# Tuning an antibody Fv against SpoVG

The target is septation protein SpoVG from unclassified Elusimicrobiota, possibly one domain of it.

Target sequence: MEITEVRITPRPEEKLKAYVDITLDSCFVVHNIRIVKLEKGLRVFMPARKKEDGTYKEIAHPITSDFRKRLEEKILAAYETKSKEIA

Starting Fv, with heavy (HC) and light (LC) chains each numbered sequentially: VH: EVQLLESGGGLVQPGGSLRLSCAASGFSVSDYTMGWVRQAPGKGLEWVSSIDVITDNTYYADSVKGRFTISRDNSKNTLYLQMNSLRAEDTAVYYCAKIETLHGSSALDYWGQGTLVTVSS VL: DIQMTQSPSSLSASVGDRVTITCRASQYIDIYLNWYQQKPGKAPKLLIYSASNLQSGVPSRFSGSGSGTDFTLTISSLQPEDFATYYCQQDYDGPITFGQGTKVEIK

Co-folded model of the target and the binder:
């Protein structure tokens, strides 16, 4: 499975830094991925709904660690590039 | 190395109060959703409370709502559970836990050793 | 709330045996089920997340399977350190909930 496009929509917020859309194999899009700034750095959150106990239920997500790592690396690299273009 | 250390448990009479502490090391409590889970003697596990990583909103099981308050102090890297109006049914070992989303599941990937709260006359 | 029911409630097995524990959800939970091990006097430890993924540092003799409502934890060759109580936990909907536990005794 190939990540064929990453689109970054930056947000001027303290924690929420961007919304992200990805396209898989040029034929499937995932919306509402988020980049959030935490103390240890930027984290990628899959699209999710919040449950009654405050935990997040991901509605679209990788099911393997290797793909999740590749996906998050590509997203964060695209964010870095986007941030330099705006600066 | 991730570690969680609870303290503040003890014997208390019904209607009393206790404050539990959970000192974290190896990670920041502000970087994860954190929660409390309890286990009554000889019984299973029950979620009690959580504090959300993104919004800092707090959540409670119906059995403790209005009596318990979860909080964290990021400068001390410590999670708290303030327990008021304690009842006999609150007798349990209280665990703090780090909550992570792992392939779509919210799992409690690290737990403390627990602190015993006994509510008895 | 989603109820999680484990079977059996307890079992006895010898070192080297293959052990199977089941967990049934009261409704569809897809793959959103985790397994924990709790040794006497200790905190629970995460073993398996999302039905079948092994947590880092967990021995490969542990495996998980299932989807929908029926899930299985398997220990392929029981070791002395594996006697414990095992809990499943769902995180599909509502507040997270745990099974009642399965106690595994050696011999």
């Amino acid at each position: 499975m190939e990540i064929t496009e990453v689109r970054i929509t930056p947000r001027p917020e303290e924690k929420l830094k961007a919304y992200v859309d990805i396209t898989l194999d040029s034929c499937f899009v995932v919306h509402n991925i988020r980049i959030v700034k935490l103390e240890k750095g930027l984290r990628v959150f899959m699209p999710a709904r919040k449950k009654e106990d405050g935990t997040y239920k991901e509605i679209a997500h990788p099911i393997t660690s290797d793909f999740r790592k590749r996906l998050e690396e590509k997203i964060l690299a695209a964010y870095e590039t986007k941030s330099k273009e705006i600066a | 190395e991730v570690q969680l250390l609870e303290s503040g448990g003890g014997l208390v009479q019904p209607g009393g109060s206790l404050r539990l502490s959970c000192a974290a090391s190896g990670f920041s409590v502000s970087d994860y959703t954190m929660g409390w889970v309890r286990q009554a003697p000889g019984k299973g596990l029950e979620w009690v409370s959580s504090i959300d990583v993104i919004t800092d909103n707090t959540y409670y099981a119906d059995s403790v709502k209005g009596r318990f308050t979860i909080s964290r102090d990021n400068s001390k890297n410590t999670l708290y559970l303030q327990m008021n109006s304690l009842r006999a049914e609150d007798t349990a070992v209280y665990y703090c836990a780090k909550i992570e989303t792992l392939h779509g599941s919210s799992a409690l990937d690290y737990w403390g050793q627990g602190t015993l709260v006994t509510v008895s006359s | 709330d989603i109820q999680m029911t484990q079977s059996p409630s307890s079992l006895s097995a010898s070192v080297g045996d293959r052990v199977t524990i089941t967990c049934r959800a009261s409704q569809y939970i897809d793959i959103y089920l985790n397994w924990y091990q709790q040794k006497p006097g200790k905190a629970p430890k995460l073993l398996i997340y999302s039905a079948s993924n092994l947590q880092s540092g967990v021995p490969s003799r542990f495996s998980g399977s299932g989807s929908g409502t029926d899930f299985t934890l398997t220990i392929s060759s029981l070791q002395p350190e594996d006697f414990a109580t095992y809990y499943c936990q769902q995180d599909y909907d509502g507040p997270i909930t745990f099974g009642q536990g399965t106690k595994v005794e050696i011999k």

Every structure and binding effect described here is predicted by computation, not measured.

## The CDR3 loops and CDR-H1

The first design is HC p.His103Ile / LC p.Tyr92Gln. In CDR-H3, His103 lies along target Ile63 to Ser65, hydrogen-bonding to His61 and Ser65; in CDR-L3, Tyr92 rests against target Lys57. Before ordering this pair, should you expect it to hurt binding?

No, it is predicted to be essentially neutral, so the starting Fv remains the parent sequence. Ile103 only grazes target Arg68, while Gln92 hydrogen-bonds to target Lys57. That bond may offset the losses, or the histidine's contacts may be worth little.

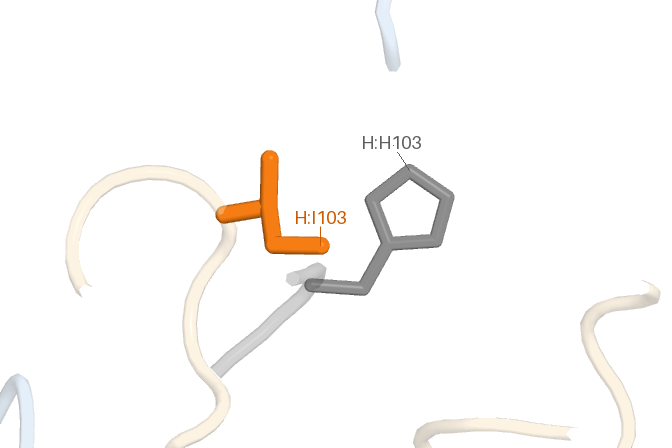
HC p.His103Ile with the old binder laid onto the new pose, old side chain gray and new orange; target residues, blue in these close-ups, are too distant to draw. Each close-up shows one of several predicted models, with close polar atoms joined by dashes; the description keeps to bonds found in a majority of the models.

Take HC p.Asp31Asn / LC p.Asp91Pro. Asp31 in CDR-H1 hydrogen-bonds to the backbone of target Glu39 and Lys40, and Asp91 in CDR-L3 forms a salt bridge with target Lys51. Is the pair affinity-enhancing, affinity-reducing or affinity-neutral?

Affinity-reducing, by prediction, and no reliable pose emerges. Two negative charges disappear, and proline constrains the backbone, but either replacement could be responsible.

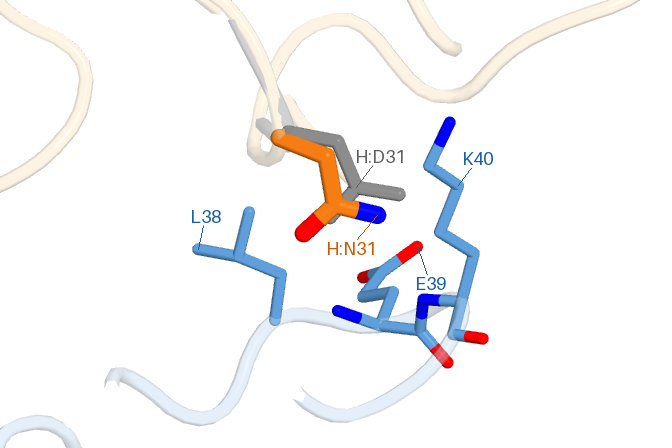
HC p.Asp31Asn laid onto the earlier design's pose, beside target Leu38, Glu39 and Lys40.

HC p.Ser28Thr changes a CDR-H1 serine that hydrogen-bonds to target Glu39. What is the binding verdict?

No real change is predicted. Thr28 leans against Glu39 instead, apparently an even trade, and the parent sequence stands.

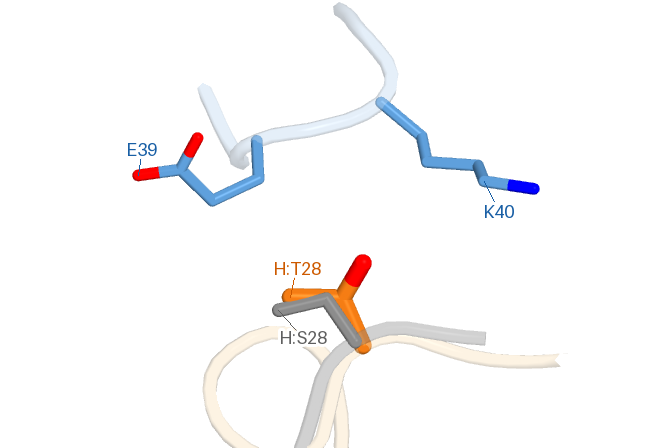
HC p.Ser28Thr with target Glu39 and Lys40.

Nearby, HC Ser30 also hydrogen-bonds to target Glu39. Where does HC p.Ser30Asn stand relative to the parent sequence?

Level with it in predicted binding. Asn30 merely brushes the target, while HC Ile54 gains contact with target Val36. The lost bond seems inexpensive, perhaps because water can replace it.

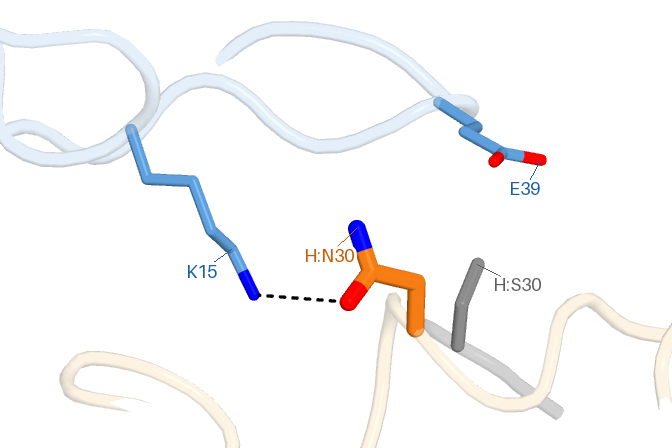
HC p.Ser30Asn with target Lys15 and Glu39.

HC p.Ser28Asn replaces the other serine bonded to target Glu39. Does it retain less affinity than the parent sequence?

No, it is predicted to retain about the same, although Asn28 hardly reaches Glu39. Neither serine looks individually essential, and neither asparagine is kept.

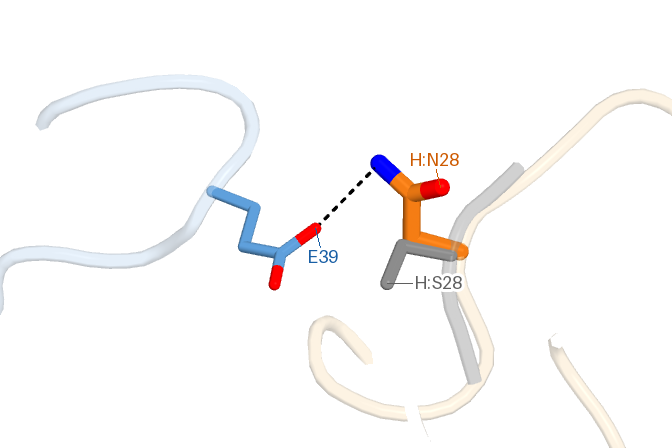
HC p.Ser28Asn with target Glu39.

Now consider HC p.Asp31Tyr / HC p.Tyr32Asn. Asp31 holds the backbone of the target's Glu39–Lys40 loop, while Tyr32 only skims target Lys40 and Arg43. Would you expect this to hurt binding?

Yes, predicted binding suffers, and the complex cannot be placed with confidence. A bulky ring may be a poor substitute for a short hydrogen-bond acceptor, though Asn32 could share the blame.

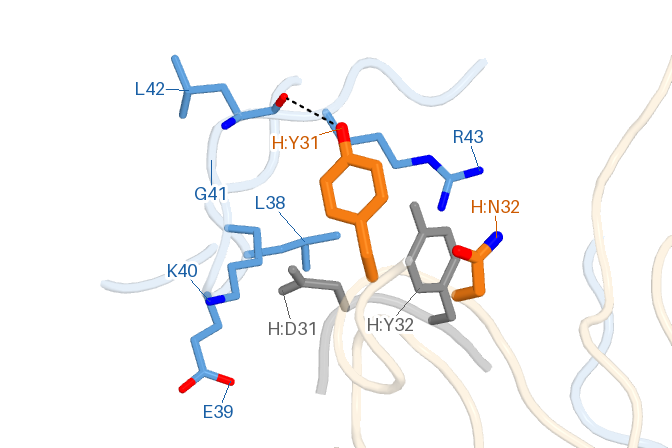
HC p.Asp31Tyr / HC p.Tyr32Asn beside target Leu38 through Arg43.

## The heavy-chain loops and CDR-L3

HC p.Ser28Thr / HC p.Asp52Glu alters the serine bonded to target Glu39 and a CDR-H2 aspartate that salt-bridges target Lys50 and hydrogen-bonds to Tyr56. Does the pair raise affinity, lower it or leave it alone?

It raises predicted affinity and becomes the parent sequence. Glu52 keeps both interactions and now lies against Lys50 as well as Tyr56. Since Thr28 alone was neutral, the likely source is glutamate's extra methylene, which may fit these strand residues more closely.

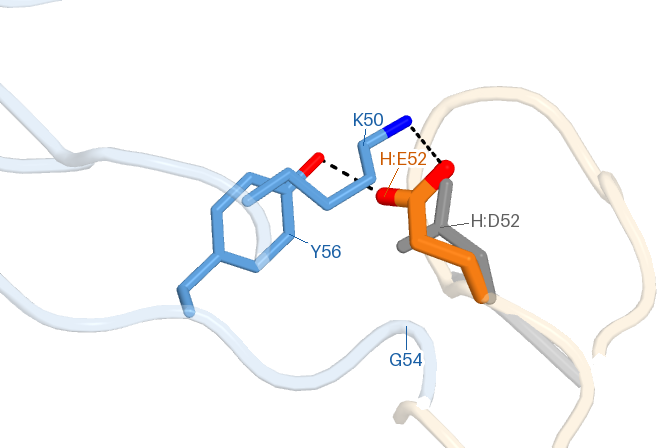
HC p.Asp52Glu with target Lys50, Gly54 and Tyr56.

In this parent sequence, HC Glu52 engages target Lys50 and Tyr56, while HC His103 touches target Ile63 and Thr64 and bonds to the Ile63 backbone. What is the verdict on HC p.Glu52Asp / HC p.His103Arg?

Unfavorable: weaker predicted binding. Asp52 keeps the salt bridge but no longer lies along Lys50, and Arg103 makes only glancing contact with target His61 and Ile63. Either loss could matter.

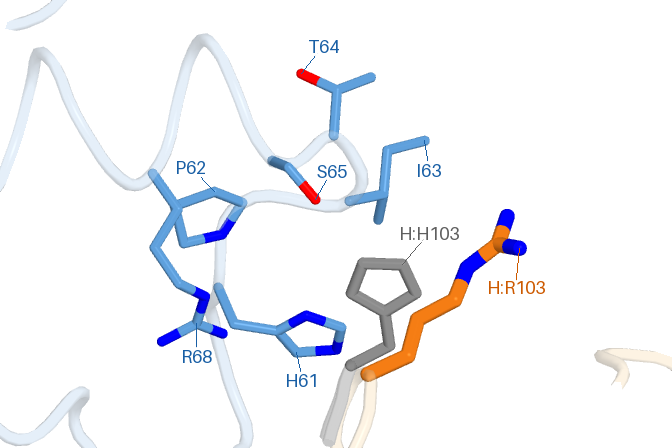
HC p.His103Arg with target His61 through Ser65 and Arg68.

HC p.His103Arg alone replaces the same histidine beside target Ile63 and Thr64, leaving Glu52 intact. Where does it stand against the parent sequence?

Behind it in predicted binding. Arg103 again scarcely meets the target, and its long, charged side chain may be unwelcome near target Arg68. This replacement could explain the previous result without any cost from Asp52.

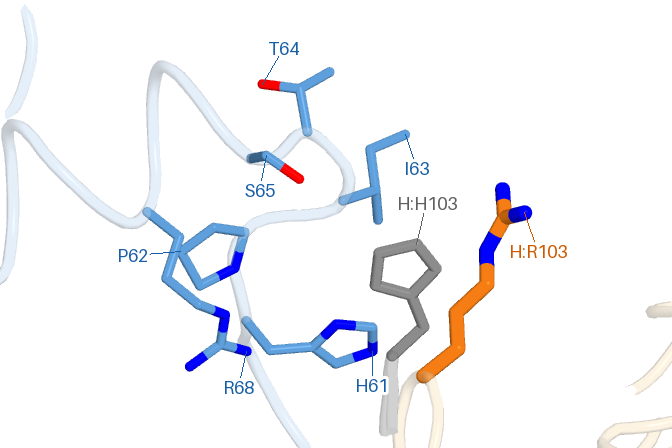
HC p.His103Arg as a single replacement, with target His61 through Ser65 and Arg68.

Next comes HC p.Asp56Glu / LC p.Pro95Phe. Asp56 in CDR-H2 barely reaches target Lys15, and Pro95 in CDR-L3 sits against target Glu52. Does this design retain less affinity?

Yes, far less by prediction, with no dependable pose. Phenylalanine might crowd the target's turn or remove the shape that proline gives CDR-L3, but its effect cannot be separated from that of Glu56.

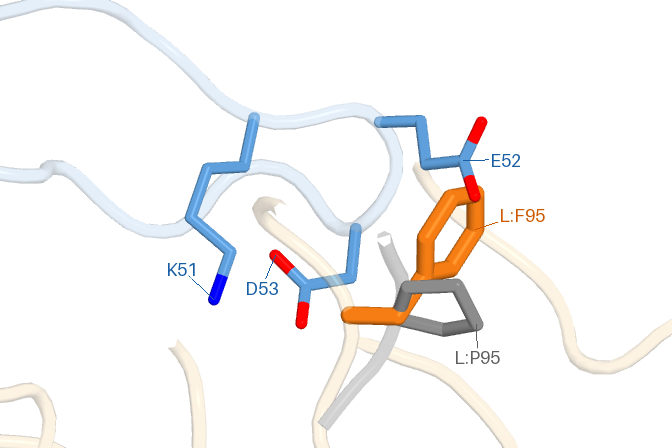
LC p.Pro95Phe laid onto the earlier design's pose, beside target Lys51, Glu52 and Asp53.

HC p.His103Ser / LC p.Asp91Arg replaces the histidine at target Ile63 and Thr64 and an aspartate that, in the current model, only grazes target Lys51 and Lys57. Would binding be expected to suffer?

Yes, it is predicted to weaken. Ser103 leaves the histidine's contacts unfilled, and Arg91 bonds to Lys51 only through its backbone. A positive charge near two lysines is a plausible liability, though both replacements may contribute.

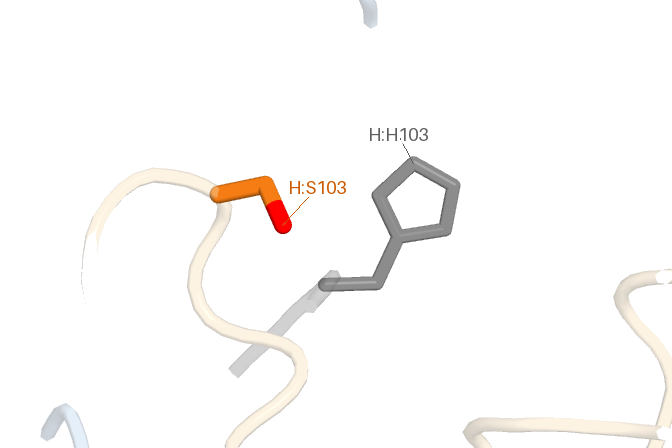
HC p.His103Ser with the old binder laid onto the new pose and no target residue close enough to draw.

## The light chain at the target's strands

LC p.Tyr32Gly / LC p.Tyr92Gly removes two rings, in CDR-L1 and CDR-L3, that both press against target Lys57. Is this affinity-enhancing, affinity-reducing or affinity-neutral?

Affinity-enhancing in the prediction, and it becomes the parent sequence. Gly32 hardly touches Lys57, but the backbones of LC Gly92 and Gly94 bond to target Arg49 and Lys51, respectively. Less bulk and more flexibility may let CDR-L3 settle closer, though neither glycine can be credited alone.

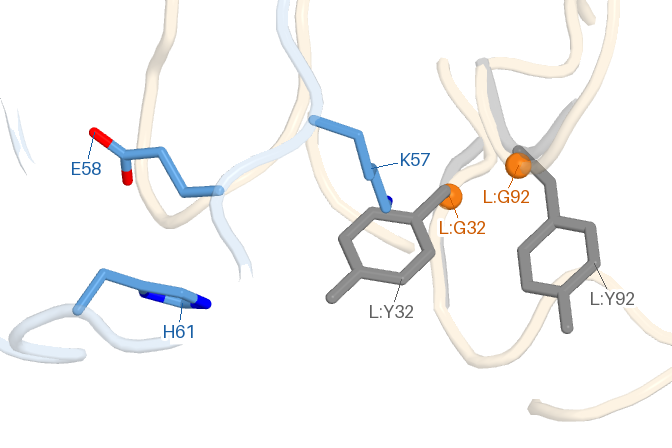
LC p.Tyr32Gly / LC p.Tyr92Gly with target Lys57, Glu58 and His61.

LC Ile96 in CDR-L3 hydrogen-bonds through its backbone to target Asp53. What is the verdict on LC p.Ile96Met?

Favorable: stronger predicted binding, making this the parent sequence. Met96 keeps the same bond, and HC Ile54 gains contact with target Val36. The local contacts do not explain the gain, although an unbranched side chain might seat the loop better.

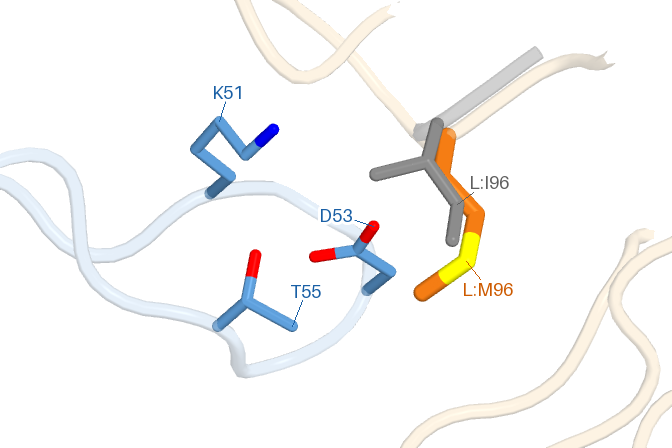
LC p.Ile96Met with target Lys51, Asp53 and Thr55.

## Acidic and aromatic contacts on both chains

HC Asp31 touches target Leu38, bonds to the backbone of Glu39 and Lys40, and uses its own backbone to bond to target Arg43. Where does HC p.Asp31Thr stand against the parent sequence?

Behind it in predicted binding. Thr31 touches Leu38 and Lys40 and keeps the Arg43 bond, but loses both bonds to the target's backbone. This single replacement suggests that the carboxylate anchors that loop, consistent with the earlier paired changes here.

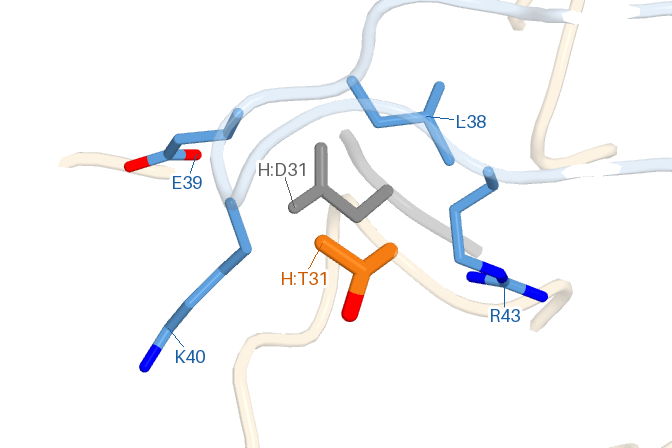
HC p.Asp31Thr with target Leu38, Glu39, Lys40 and Arg43.

LC Asp91 now salt-bridges target Lys51 again, and the LC Met96 backbone bonds to target Asp53. Does LC p.Asp91Glu / LC p.Met96Ser retain less affinity?

Yes, it is predicted to retain less. Both interactions survive, and Glu91 adds a hydrogen bond to target Thr55, but its charge also approaches Asp53. That repulsion, or the loss of methionine's bulk, may outweigh the new bond.

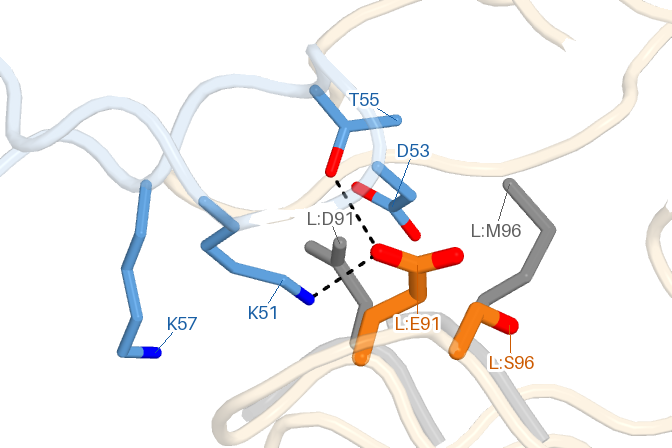
LC p.Asp91Glu / LC p.Met96Ser with target Lys51, Asp53, Thr55 and Lys57.

HC p.Asp31Tyr / HC p.Glu52Ser replaces the aspartate at the target's Glu39–Lys40 backbone and the glutamate at target Lys50 and Tyr56. Before ordering it, should you expect a penalty?

Yes, predicted binding suffers greatly. Tyr31 touches target Leu38 and Lys40 without the two loop bonds, and Ser52 barely reaches its neighbors. Loosening two sites together probably explains the size of the drop.

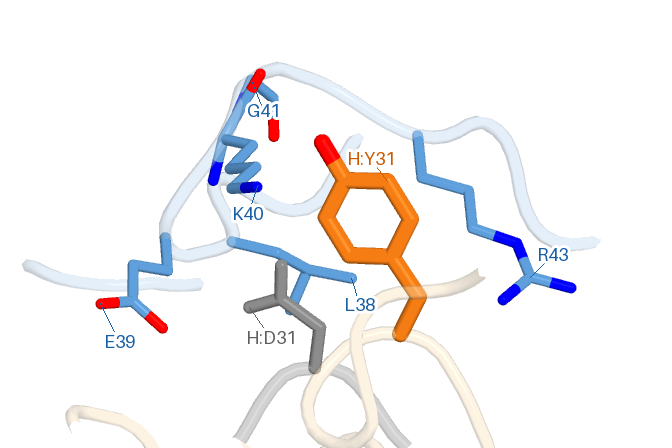
HC p.Asp31Tyr with target Leu38 through Gly41 and Arg43.

HC Tyr59 in CDR-H2 hydrogen-bonds to target Lys50 and covers Lys50, Asp53 and Gly54. Does HC p.Tyr59Gln enhance affinity, reduce it or leave it unchanged?

It reduces predicted affinity. Gln59 touches only Asp53, and HC Glu52 loses its hold on target Tyr56. The ring probably both covers the target's turn and positions the neighboring glutamate.

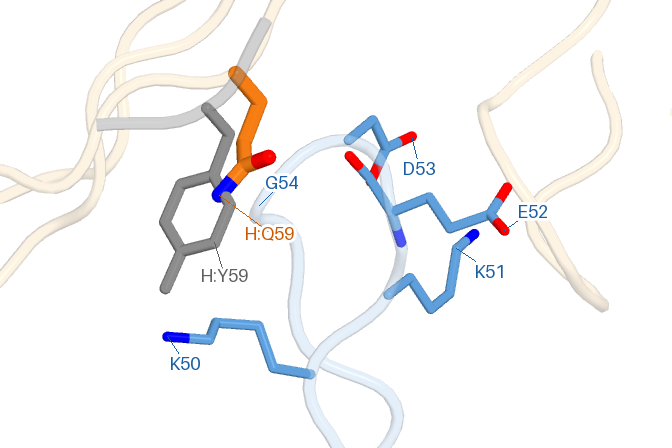
HC p.Tyr59Gln with target Lys50 through Gly54.

HC p.Glu52Thr / LC p.Asp93Phe replaces two acids that form salt bridges, to target Lys50 and Arg49 respectively. What is the binding verdict?

No real change is predicted, so the parent sequence stays. Thr52 bonds to the backbone of target Gly54 and touches Tyr56, while Phe93 lies against Arg49. These contacts may compensate for the bridges, so neither charge appears indispensable.

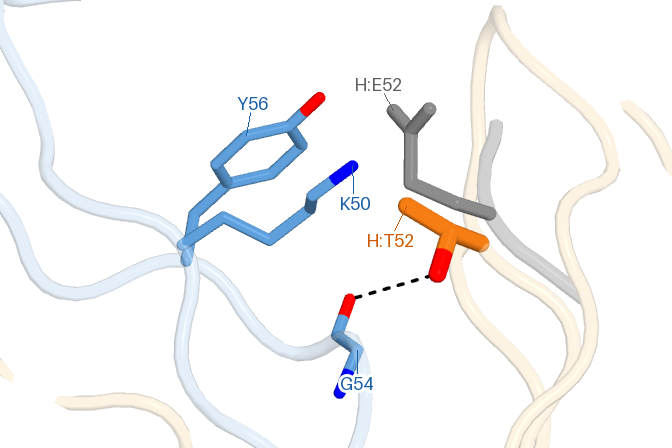
HC p.Glu52Thr with target Lys50, Gly54 and Tyr56.

## The whole interface

The best design carries HC p.Ser28Thr / HC p.Asp52Glu / LC p.Tyr32Gly / LC p.Tyr92Gly / LC p.Ile96Met. Its interface is modelled confidently, and its predicted binding is far better than that of the starting Fv.

Final sequence: VH: EVQLLESGGGLVQPGGSLRLSCAASGFTVSDYTMGWVRQAPGKGLEWVSSIEVITDNTYYADSVKGRFTISRDNSKNTLYLQMNSLRAEDTAVYYCAKIETLHGSSALDYWGQGTLVTVSS VL: DIQMTQSPSSLSASVGDRVTITCRASQYIDIGLNWYQQKPGKAPKLLIYSASNLQSGVPSRFSGSGSGTDFTLTISSLQPEDFATYYCQQDGDGPMTFGQGTKVEIK

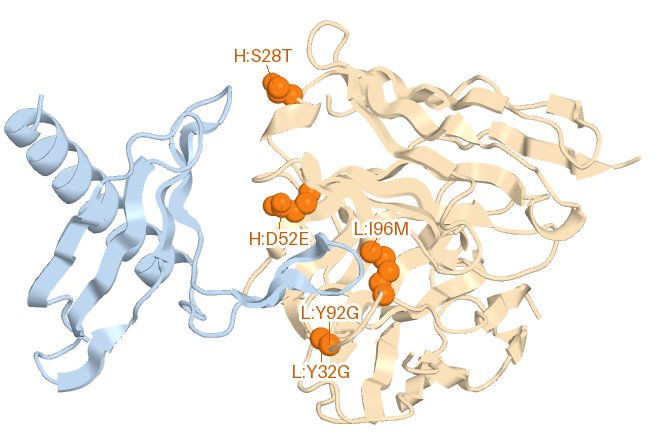
The final complex, with the target pale blue, the binder pale orange and the side chains that differ from the start as orange spheres.

The predictions favor a binder that grips the target's strands and turn from Arg49 to Glu58 while holding its Glu39–Lys40 loop. That loop prefers aspartate at HC 31. Around target Lys50, Gly54 and Tyr56, the favored residues are tyrosine at HC 59 and glutamate at HC 52, although threonine at 52 is tolerated alongside LC Phe93. HC Val53 and Ile54 supply hydrophobic contact with target Val36, Leu38 and Phe45.

On the light chain, the predictions favor glycines together at 32 and 92, methionine at 96, and the original Asp91 facing target Lys51. HC 28 and 30 tolerate the small polar replacements tried.

Avoid threonine at HC 31, glutamine at HC 59 and arginine at HC 103, each of which weakens predicted binding alone. Be wary also of other replacements at HC 31 and of changing LC Asp91 or Pro95, though that evidence comes only from paired replacements.